The target is a hemerythrin-like domain-containing protein from Ignavibacteria bacterium ADurb.Bin266.

Target sequence: MFLCPISDLRLLTDIVNGHITEDMKQVLVLTDQLKSELNQMLEEHKQIVSALDKFEAAAKKLNREEYVEFAADLKLHAKNEEEVTYPTAILIGEYLKLKLK

Starting minibinder sequence: MEDEKEEKLERLNEARDKWNEKKERRYEKIEDILDDSPEDDEVGEALREVWTTITKLDKAFEKLLDLFEAVVSSQEAREKRKQ

Folding the sequences together gives this model.
Amino acid sequence: MFLCPISDLRLLTDIVNGHITEDMKQVLVLTDQLKSELNQMLEEHKQIVSALDKFEAAAKKLNREEYVEFAADLKLHAKNEEEVTYPTAILIGEYLKLKLK
Amino acid sequence: MEDEKEEKLERLNEARDKWNEKKERRYEKIEDILDDSPEDDEVGEALREVWTTITKLDKAFEKLLDLFEAVVSSQEAREKRKQ
């Protein structure tokens, strides 16, 4: 439980290879909403990671490596959303804005 | 054409299903850990904090899936006009 499955879809290639239409303006509603929520999501991720750090520290005291691994997997998931998922959605939105002038 | 759109949408549905399964397993793992740590308030307290916030993480992934579905649907309209 640690990898984002969306990476297997290769949807960015599909977007670049396709033509952009007026119907895609509806996609901009979704990307603008996600962009507007970015700072809040980053703050929420800080809270999740802080809680995971506390959990990991407690798990290390108990020599529970499976708990430590679980915490690491969730931190990686959060990092992937911050570094891959959000930037990808924002990039799609900005690309569509340029093509829909 | 329509076969390509249907294949992409089906792969998106499969990704959504896999995500839901991973999410459920994550929640089950948290519950198992809480059940197995009855005398460690520090582990339980930290994990309950994780529990209350982790659903916000899942929202982001679901929005990305909705975005890709919208893009695929928009591309179908263009492909039909080429025919």

All structures and binding changes described here were predicted computationally, and none was confirmed by measurement.

## Mutant 1: R26E, E42L

R26E with E42L was predicted to impair binding, so the starting design remained the incumbent. Binder Arg26, on helix 1, had rested against target Phe70 and Leu74, while binder Glu42, on helix 2, had touched target Ala58 and formed a salt bridge with Lys61. Leucine cannot keep that bridge, but the mutant could not be placed reliably, leaving the cause uncertain.

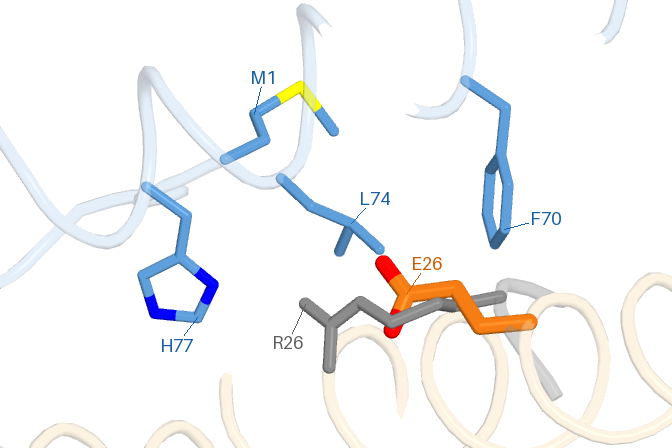
R26E, with the old side chain gray, the new one orange, and target residues including Phe70, Leu74 and His77 blue. Here and below, any dashes link polar atoms that lie close in one sampled model; the text goes by what most predictions agree on, which may be fewer bonds.

## Mutant 2: E42P, L57S

Combining E42P and L57S made the modelled interaction much weaker. Binder Leu57 had lain against target His77 and Ala78. No trustworthy pose emerged, although proline could disturb helix 2 and serine gives up hydrophobic bulk.

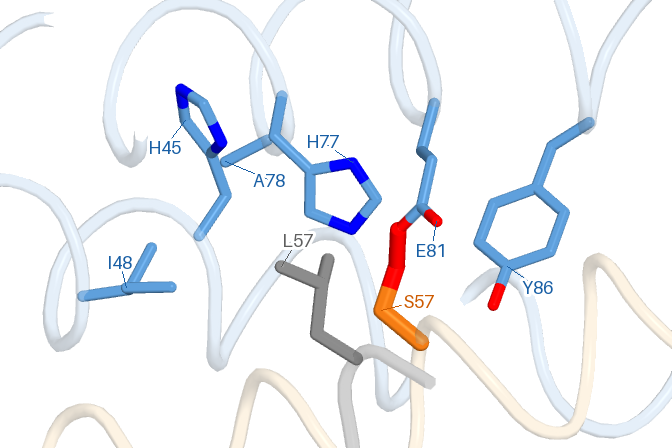
L57S near target Ile48, His77, Ala78 and Glu81.

## Mutant 3: F61I, R78Y

F61I and R78Y were predicted to be tolerated, but were not kept. Binder Phe61 had contacted target Cys4 and shared a backbone hydrogen bond with Glu81; isoleucine only grazed both. Binder Tyr78 brushed target Asn17, where arginine had lacked a steady partner. The ring at position 61 seemed dispensable.

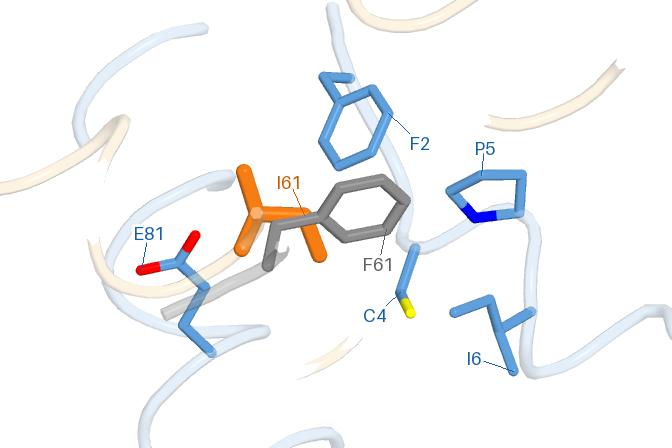
F61I beside target Cys4, Pro5 and Glu81.

## Mutant 4: L64E, L67P

The pair L64E and L67P was predicted to be severely damaging. Both helix 2 leucines had met target Ala89, with binder Leu64 also reaching target Thr85 and binder Leu67 reaching target Thr31. The mutant's placement was unreliable. Plausibly, a charge suited this patch poorly, proline distorted the helix, or both.

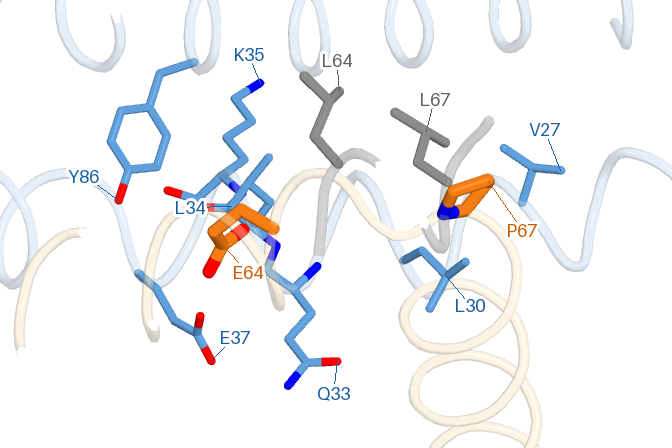
L67P and L64E overlaid on the earlier design's pose, near target Val27, Leu30, Leu34 and Tyr86.

## Mutant 5: S37N, F61E, A70L

Together, S37N, F61E and A70L were predicted to improve binding, and this mutant became the incumbent. In the binder's loop, Asn37 preserved serine's hydrogen bond to target Tyr67. Binder Glu61 traded phenylalanine's contacts for a hydrogen bond to target His77, despite lying near the like-charged Glu81. Binder Leu70 settled against target Gln26 and Val27, whereas alanine had scarcely reached Val27 and Leu30. Either new interaction could have helped, but neither was tested alone.

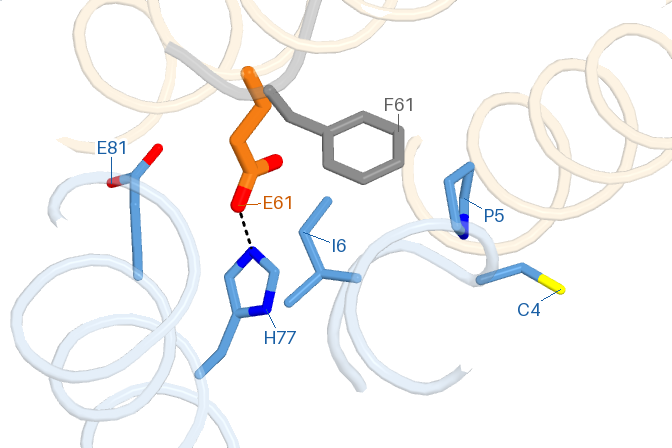
F61E with target Cys4, His77 and Glu81.

## Mutant 6: A46G, L47M, F68W

A46G, L47M and F68W left predicted binding about level, and the incumbent stayed. Binder Gly46 lost most of alanine's contact with target Lys54 and Phe55, while binder Met47 kept target Phe55 and added Phe70. Binder Phe68 had nestled among target Pro5, Ile6, Leu11 and Ile92; tryptophan retained Leu11 and hydrogen-bonded to Asp14. Gains and losses may have cancelled.

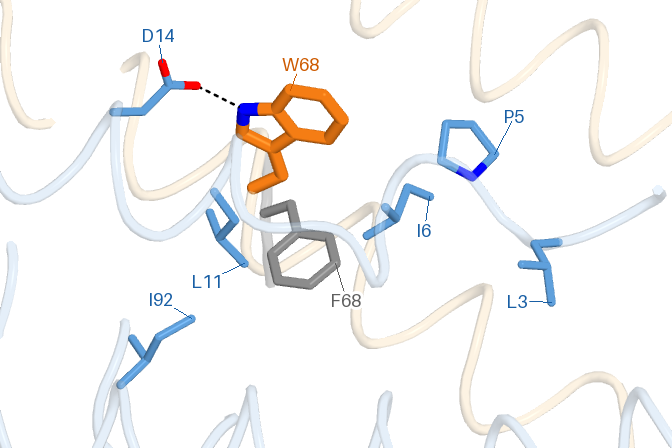
F68W among target Ile6, Leu11, Asp14 and Ile92.

## Mutant 7: I30T, E49L

With I30T and E49L, the modelled interaction became far weaker. Binder Ile30 had leaned on target Phe70, which the smaller, more polar threonine hardly reached. Binder Leu49 still touched target Ala51 but lost glutamate's salt bridge to Lys54. Either loss could account for the decline.

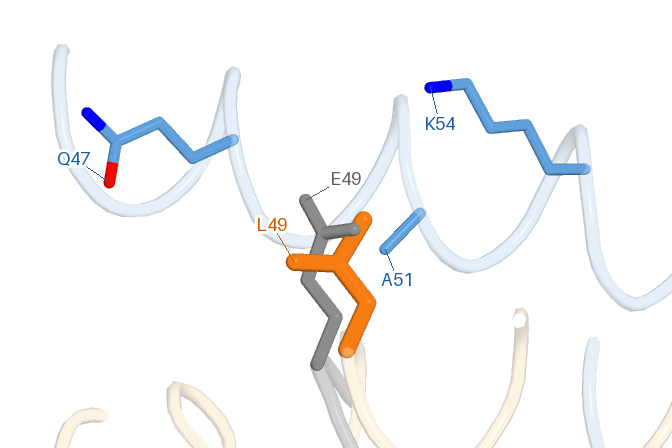
E49L facing target Gln47, Ala51 and Lys54.

## Mutant 8: D40L, E76T

D40L plus E76T was predicted to impair binding greatly. The binder's loop residue Asp40 had only skimmed target Leu62, and binder Glu76 had touched target Thr21. Neither replacement found a steady partner. Some packing shifted elsewhere, but these modest changes did not explain so large an effect.

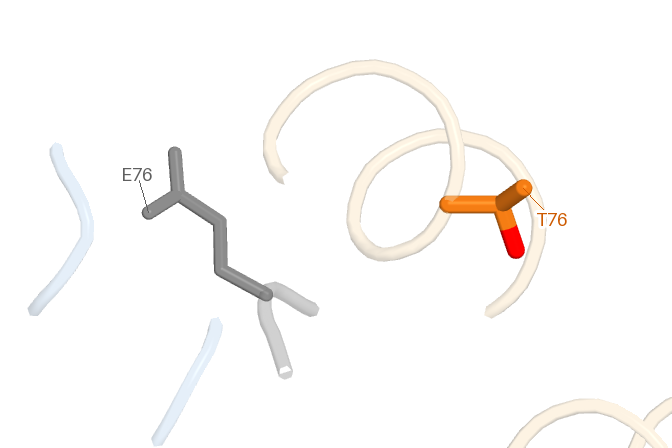
E76T, with the old binder overlaid on the new pose and no target residue near enough to draw.

## Mutant 9: A46K, K56R

Introducing A46K and K56R was predicted to be damaging. Both positions kept their partners: target Lys54 and Phe55 for binder Lys46, and target Glu44 for binder Arg56. A positive charge beside target Lys54 may have been unfavorable, and binder Glu49 lost its packing against target Ala51, but the contacts offered no clear cause.

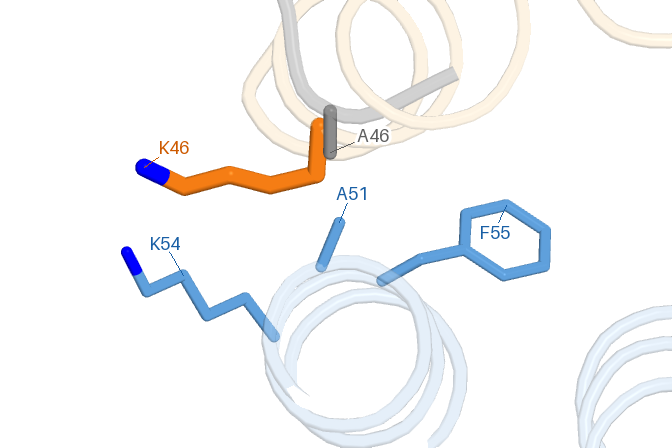
A46K next to target Ala51, Lys54 and Phe55.

## Mutant 10: A15L, E61Q, E76W

Predicted binding was essentially unchanged by A15L, E61Q and E76W, and none was carried forward. Binder Leu15, like alanine, merely brushed target Pro5. Binder Gln61 gave up the bond to target His77 but replaced the charge conflict with Glu81 by a backbone hydrogen bond. Binder Trp76 lost target Thr21, suggesting that this contact alone did not explain mutant 8.

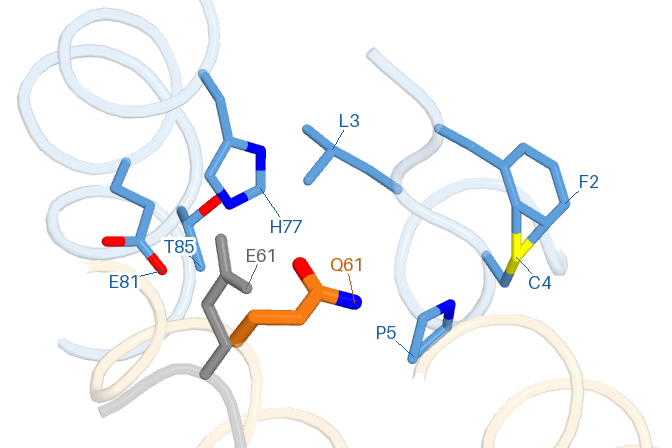
E61Q near target His77, Glu81 and Thr85.

## Mutant 11: E42P, L57S

E42P and L57S, now made on the newer incumbent, were again predicted to be severely damaging. This time a pose was available. Binder Pro42 lost the salt bridge to target Lys61 and most contact with Ala58. Binder Leu57 had fitted against target His45, Ile48 and Glu81, whereas serine hydrogen-bonded to His45 and Glu81. Those new bonds apparently could not repay the combined losses.

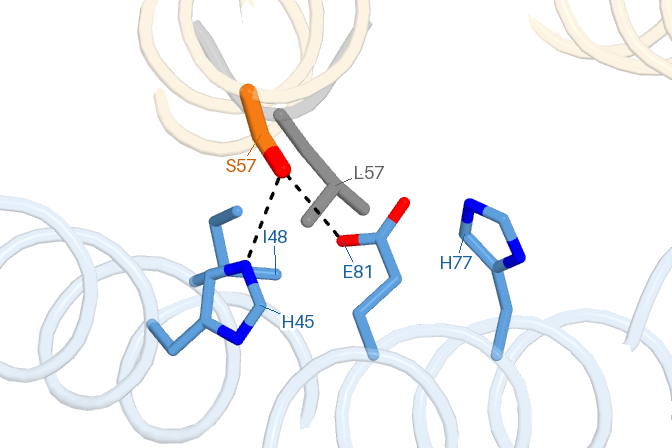
L57S among target His45, Ile48, His77 and Glu81.

## Mutant 12: L12F, A60P

The modelled interaction weakened with L12F and A60P. Binder position 12 exchanged a glancing contact with target Pro5 for one with Leu11. Binder Pro60 actually met target Glu81 and Tyr86 more fully than alanine had. However, proline lacks the amide hydrogen that a helix uses for bonding, and distortion might explain why binder Leu67 lost target Leu30 and Ala89.

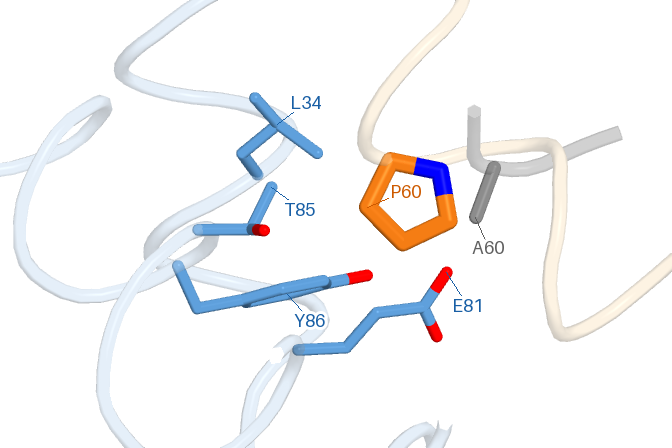
A60P beside target Glu81, Thr85 and Tyr86.

## Mutant 13: F68R, V71D

F68R together with V71D was predicted to impair binding. Binder Arg68 left phenylalanine's hydrophobic cluster for target Leu30. Binder Val71 had covered target Ile15 and Val27, but aspartate only grazed Gln26. The binder's pose shifted, plausibly because these nonpolar surfaces could not compensate for stripping water from charged groups.

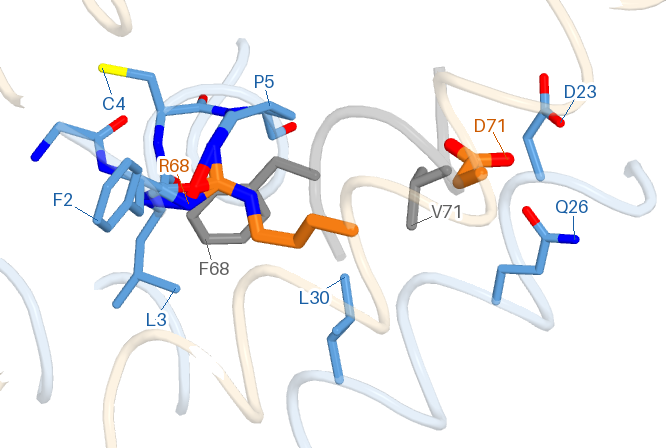
F68R and V71D near target Pro5, Gln26 and Leu30, with the old binder overlaid on the new pose.

## Mutant 14: K63H, F68L

K63H and F68L were tolerated in the prediction, without displacing the incumbent. Binder His63 stayed against target Leu34 and replaced lysine's salt bridge to Glu37 with a hydrogen bond. Binder Leu68 swapped phenylalanine's partners for target Leu12 and Ile15. Hydrophobic character therefore seemed more important than an aromatic ring at position 68.

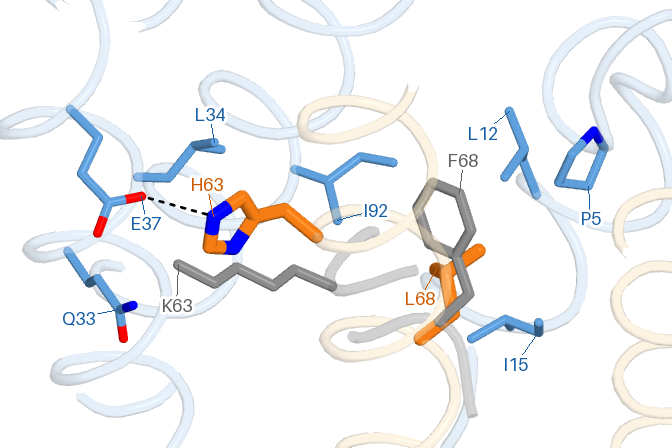
F68L and K63H with target Leu12, Ile15, Leu34 and Glu37.

## Mutant 15: I54A, L64E

Pairing I54A with L64E weakened the modelled interaction. Binder Ala54 lost isoleucine's faint contact with target Ile48. Binder Leu64 had sat against target Thr85 and Tyr86; glutamate hydrogen-bonded to Thr85 and touched Cys4 and Ile6. Nearby, binder Phe68 lost target Ile6 and Ile92. The charge may have disrupted local packing, although I54A could also have contributed.

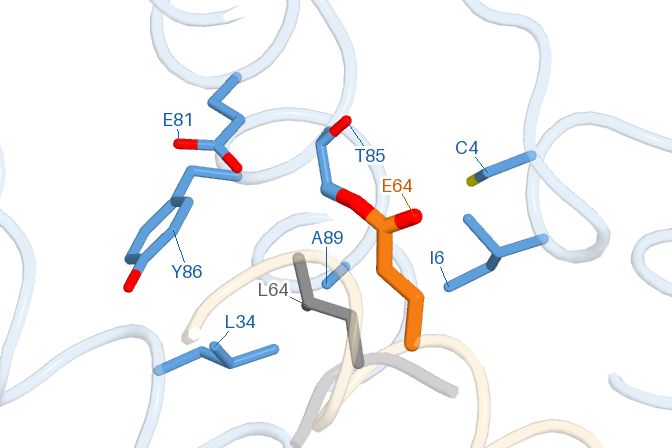
L64E among target Cys4, Ile6, Thr85 and Tyr86.

## Mutant 16: L64Q, L70A

L64Q and L70A were predicted to be roughly neutral and were not retained. Binder Gln64 kept target Thr85 but lost Tyr86, and binder Ala70 gave up leucine's packing to skim target Val27 and Leu30 again. This suggested that position 64 accepted neutral polarity more readily than negative charge, and that binder Leu70 was not essential.

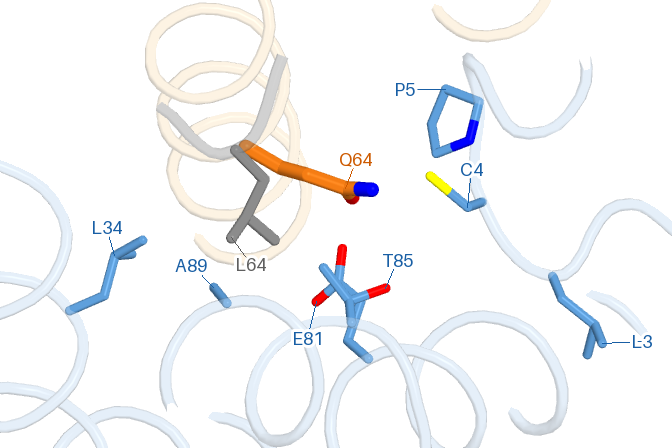
L64Q near target Leu34, Thr85 and Ala89.

## Mutant 17: A60R, L64I

A60R with L64I was predicted to be advantageous, giving a new incumbent. Binder Ala60 had hardly reached the target, whereas arginine lay along target Met41 and Tyr86 and formed a salt bridge with Glu44. Its long side chain can supply both packing and a charged tip. Binder Ile64 kept target Thr85 and Tyr86 and added Ala89. Together, the gains apparently outweighed binder Lys63 losing target Leu34 and Glu37.

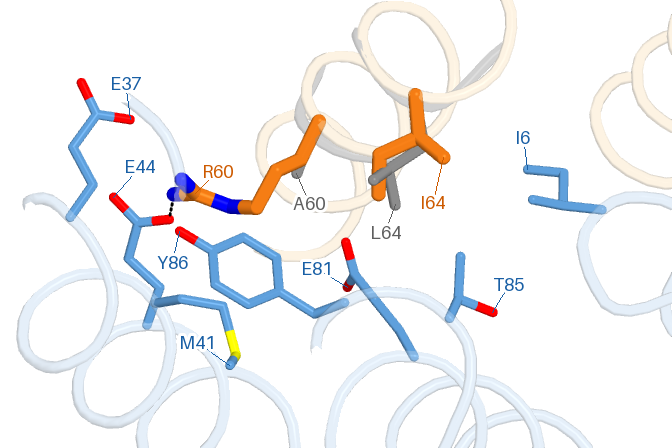
L64I and A60R with target Met41, Glu44, Thr85 and Tyr86.

## Mutant 18: I33Y, L47Y

I33Y and L47Y weakened the modelled interaction sharply. Binder Ile33 had fitted among target Phe55, Tyr67 and Phe70; tyrosine lost Phe70, though it added a backbone hydrogen bond with Tyr67. Binder Tyr47 lost leucine's contact with target Phe55, and binder Asn37 lost its bond to target Tyr67. Two tyrosines were probably too bulky for this aromatic patch.

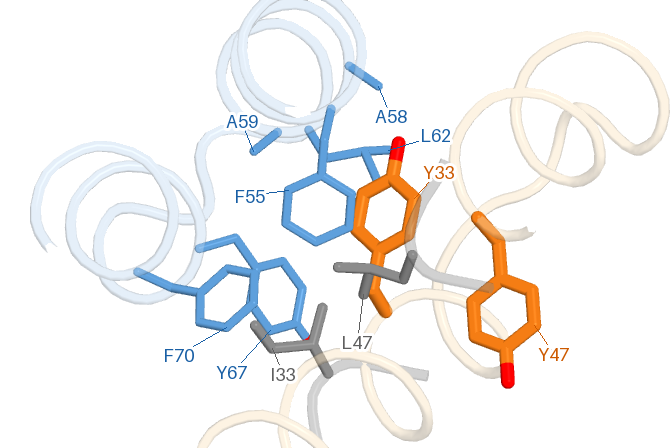
I33Y and L47Y beside target Phe55, Tyr67 and Phe70.

## Mutant 19: K8L, S73K

K8L and S73K were predicted to be tolerated, and the incumbent stood. Binder Lys8 had touched target Asp14 and hydrogen-bonded to its backbone, while leucine made no lasting contact. Binder position 73 had no steady partner as either serine or lysine. The bond from binder Lys8 thus appeared expendable.

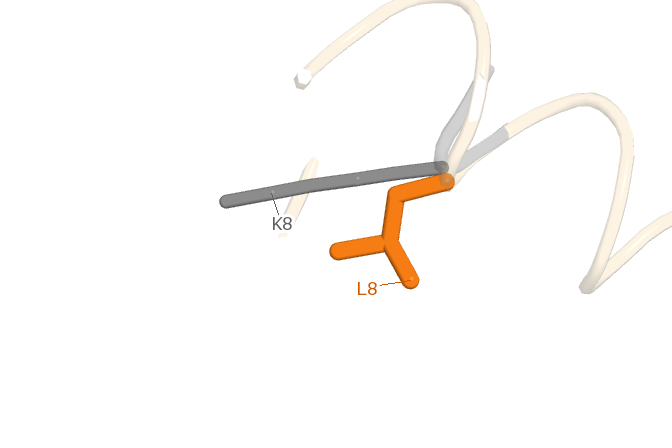
K8L, with the old binder superimposed on the new pose and no target residue within drawing range.

## The final design

Mutant 17 was the best design overall. It carried S37N, A60R, F61E, L64I and A70L, had a confidently modelled interface, and was predicted to bind far better than the starting design.

Final sequence: MEDEKEEKLERLNEARDKWNEKKERRYEKIEDILDDNPEDDEVGEALREVWTTITKLDKREEKILDLFELVVSSQEAREKRKQ

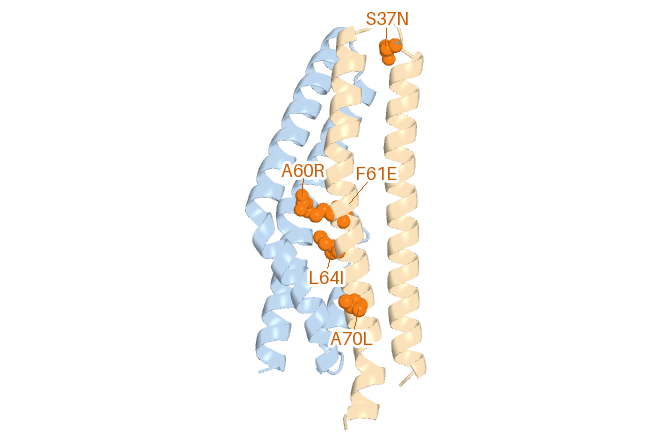
The final complex, with the target pale blue, the binder pale orange and side chains that differ from the start as orange spheres.

## What the predictions favored

Because mutations always came in groups, preferences at single positions are inferences. The predictions favored a long hydrophobic binder face. At one end, aliphatic binder Ile30, Ile33 and Leu47 met the aromatic patch of target Phe55, Tyr67 and Phe70, with methionine also tolerated at 47. In the middle, binder Leu57 lay against target Ile48, His77 and Ala78. Farther along, binder Ile64, Leu67, Phe68 and Val71 covered a surface including target Ile15, Val27, Ala89 and Ile92. Binder position 68 also accepted leucine or tryptophan, and 64 accepted glutamine.

Beside this face, the favored design paired opposite charges: binder Glu42 with target Lys61, binder Glu49 with target Lys54, and binder Arg60 with target Glu44. Binder position 61 accepted varied chemistry.

The predictions argued against combinations that put proline in helix 2, charges at binder positions 64, 68 or 71, small polar residues at 30 or 57, or tyrosines at 33 and 47. They also disfavored mutants lacking the glutamate at 42 or 49 and, for less clear reasons, the pairs D40L with E76T and A46K with K56R.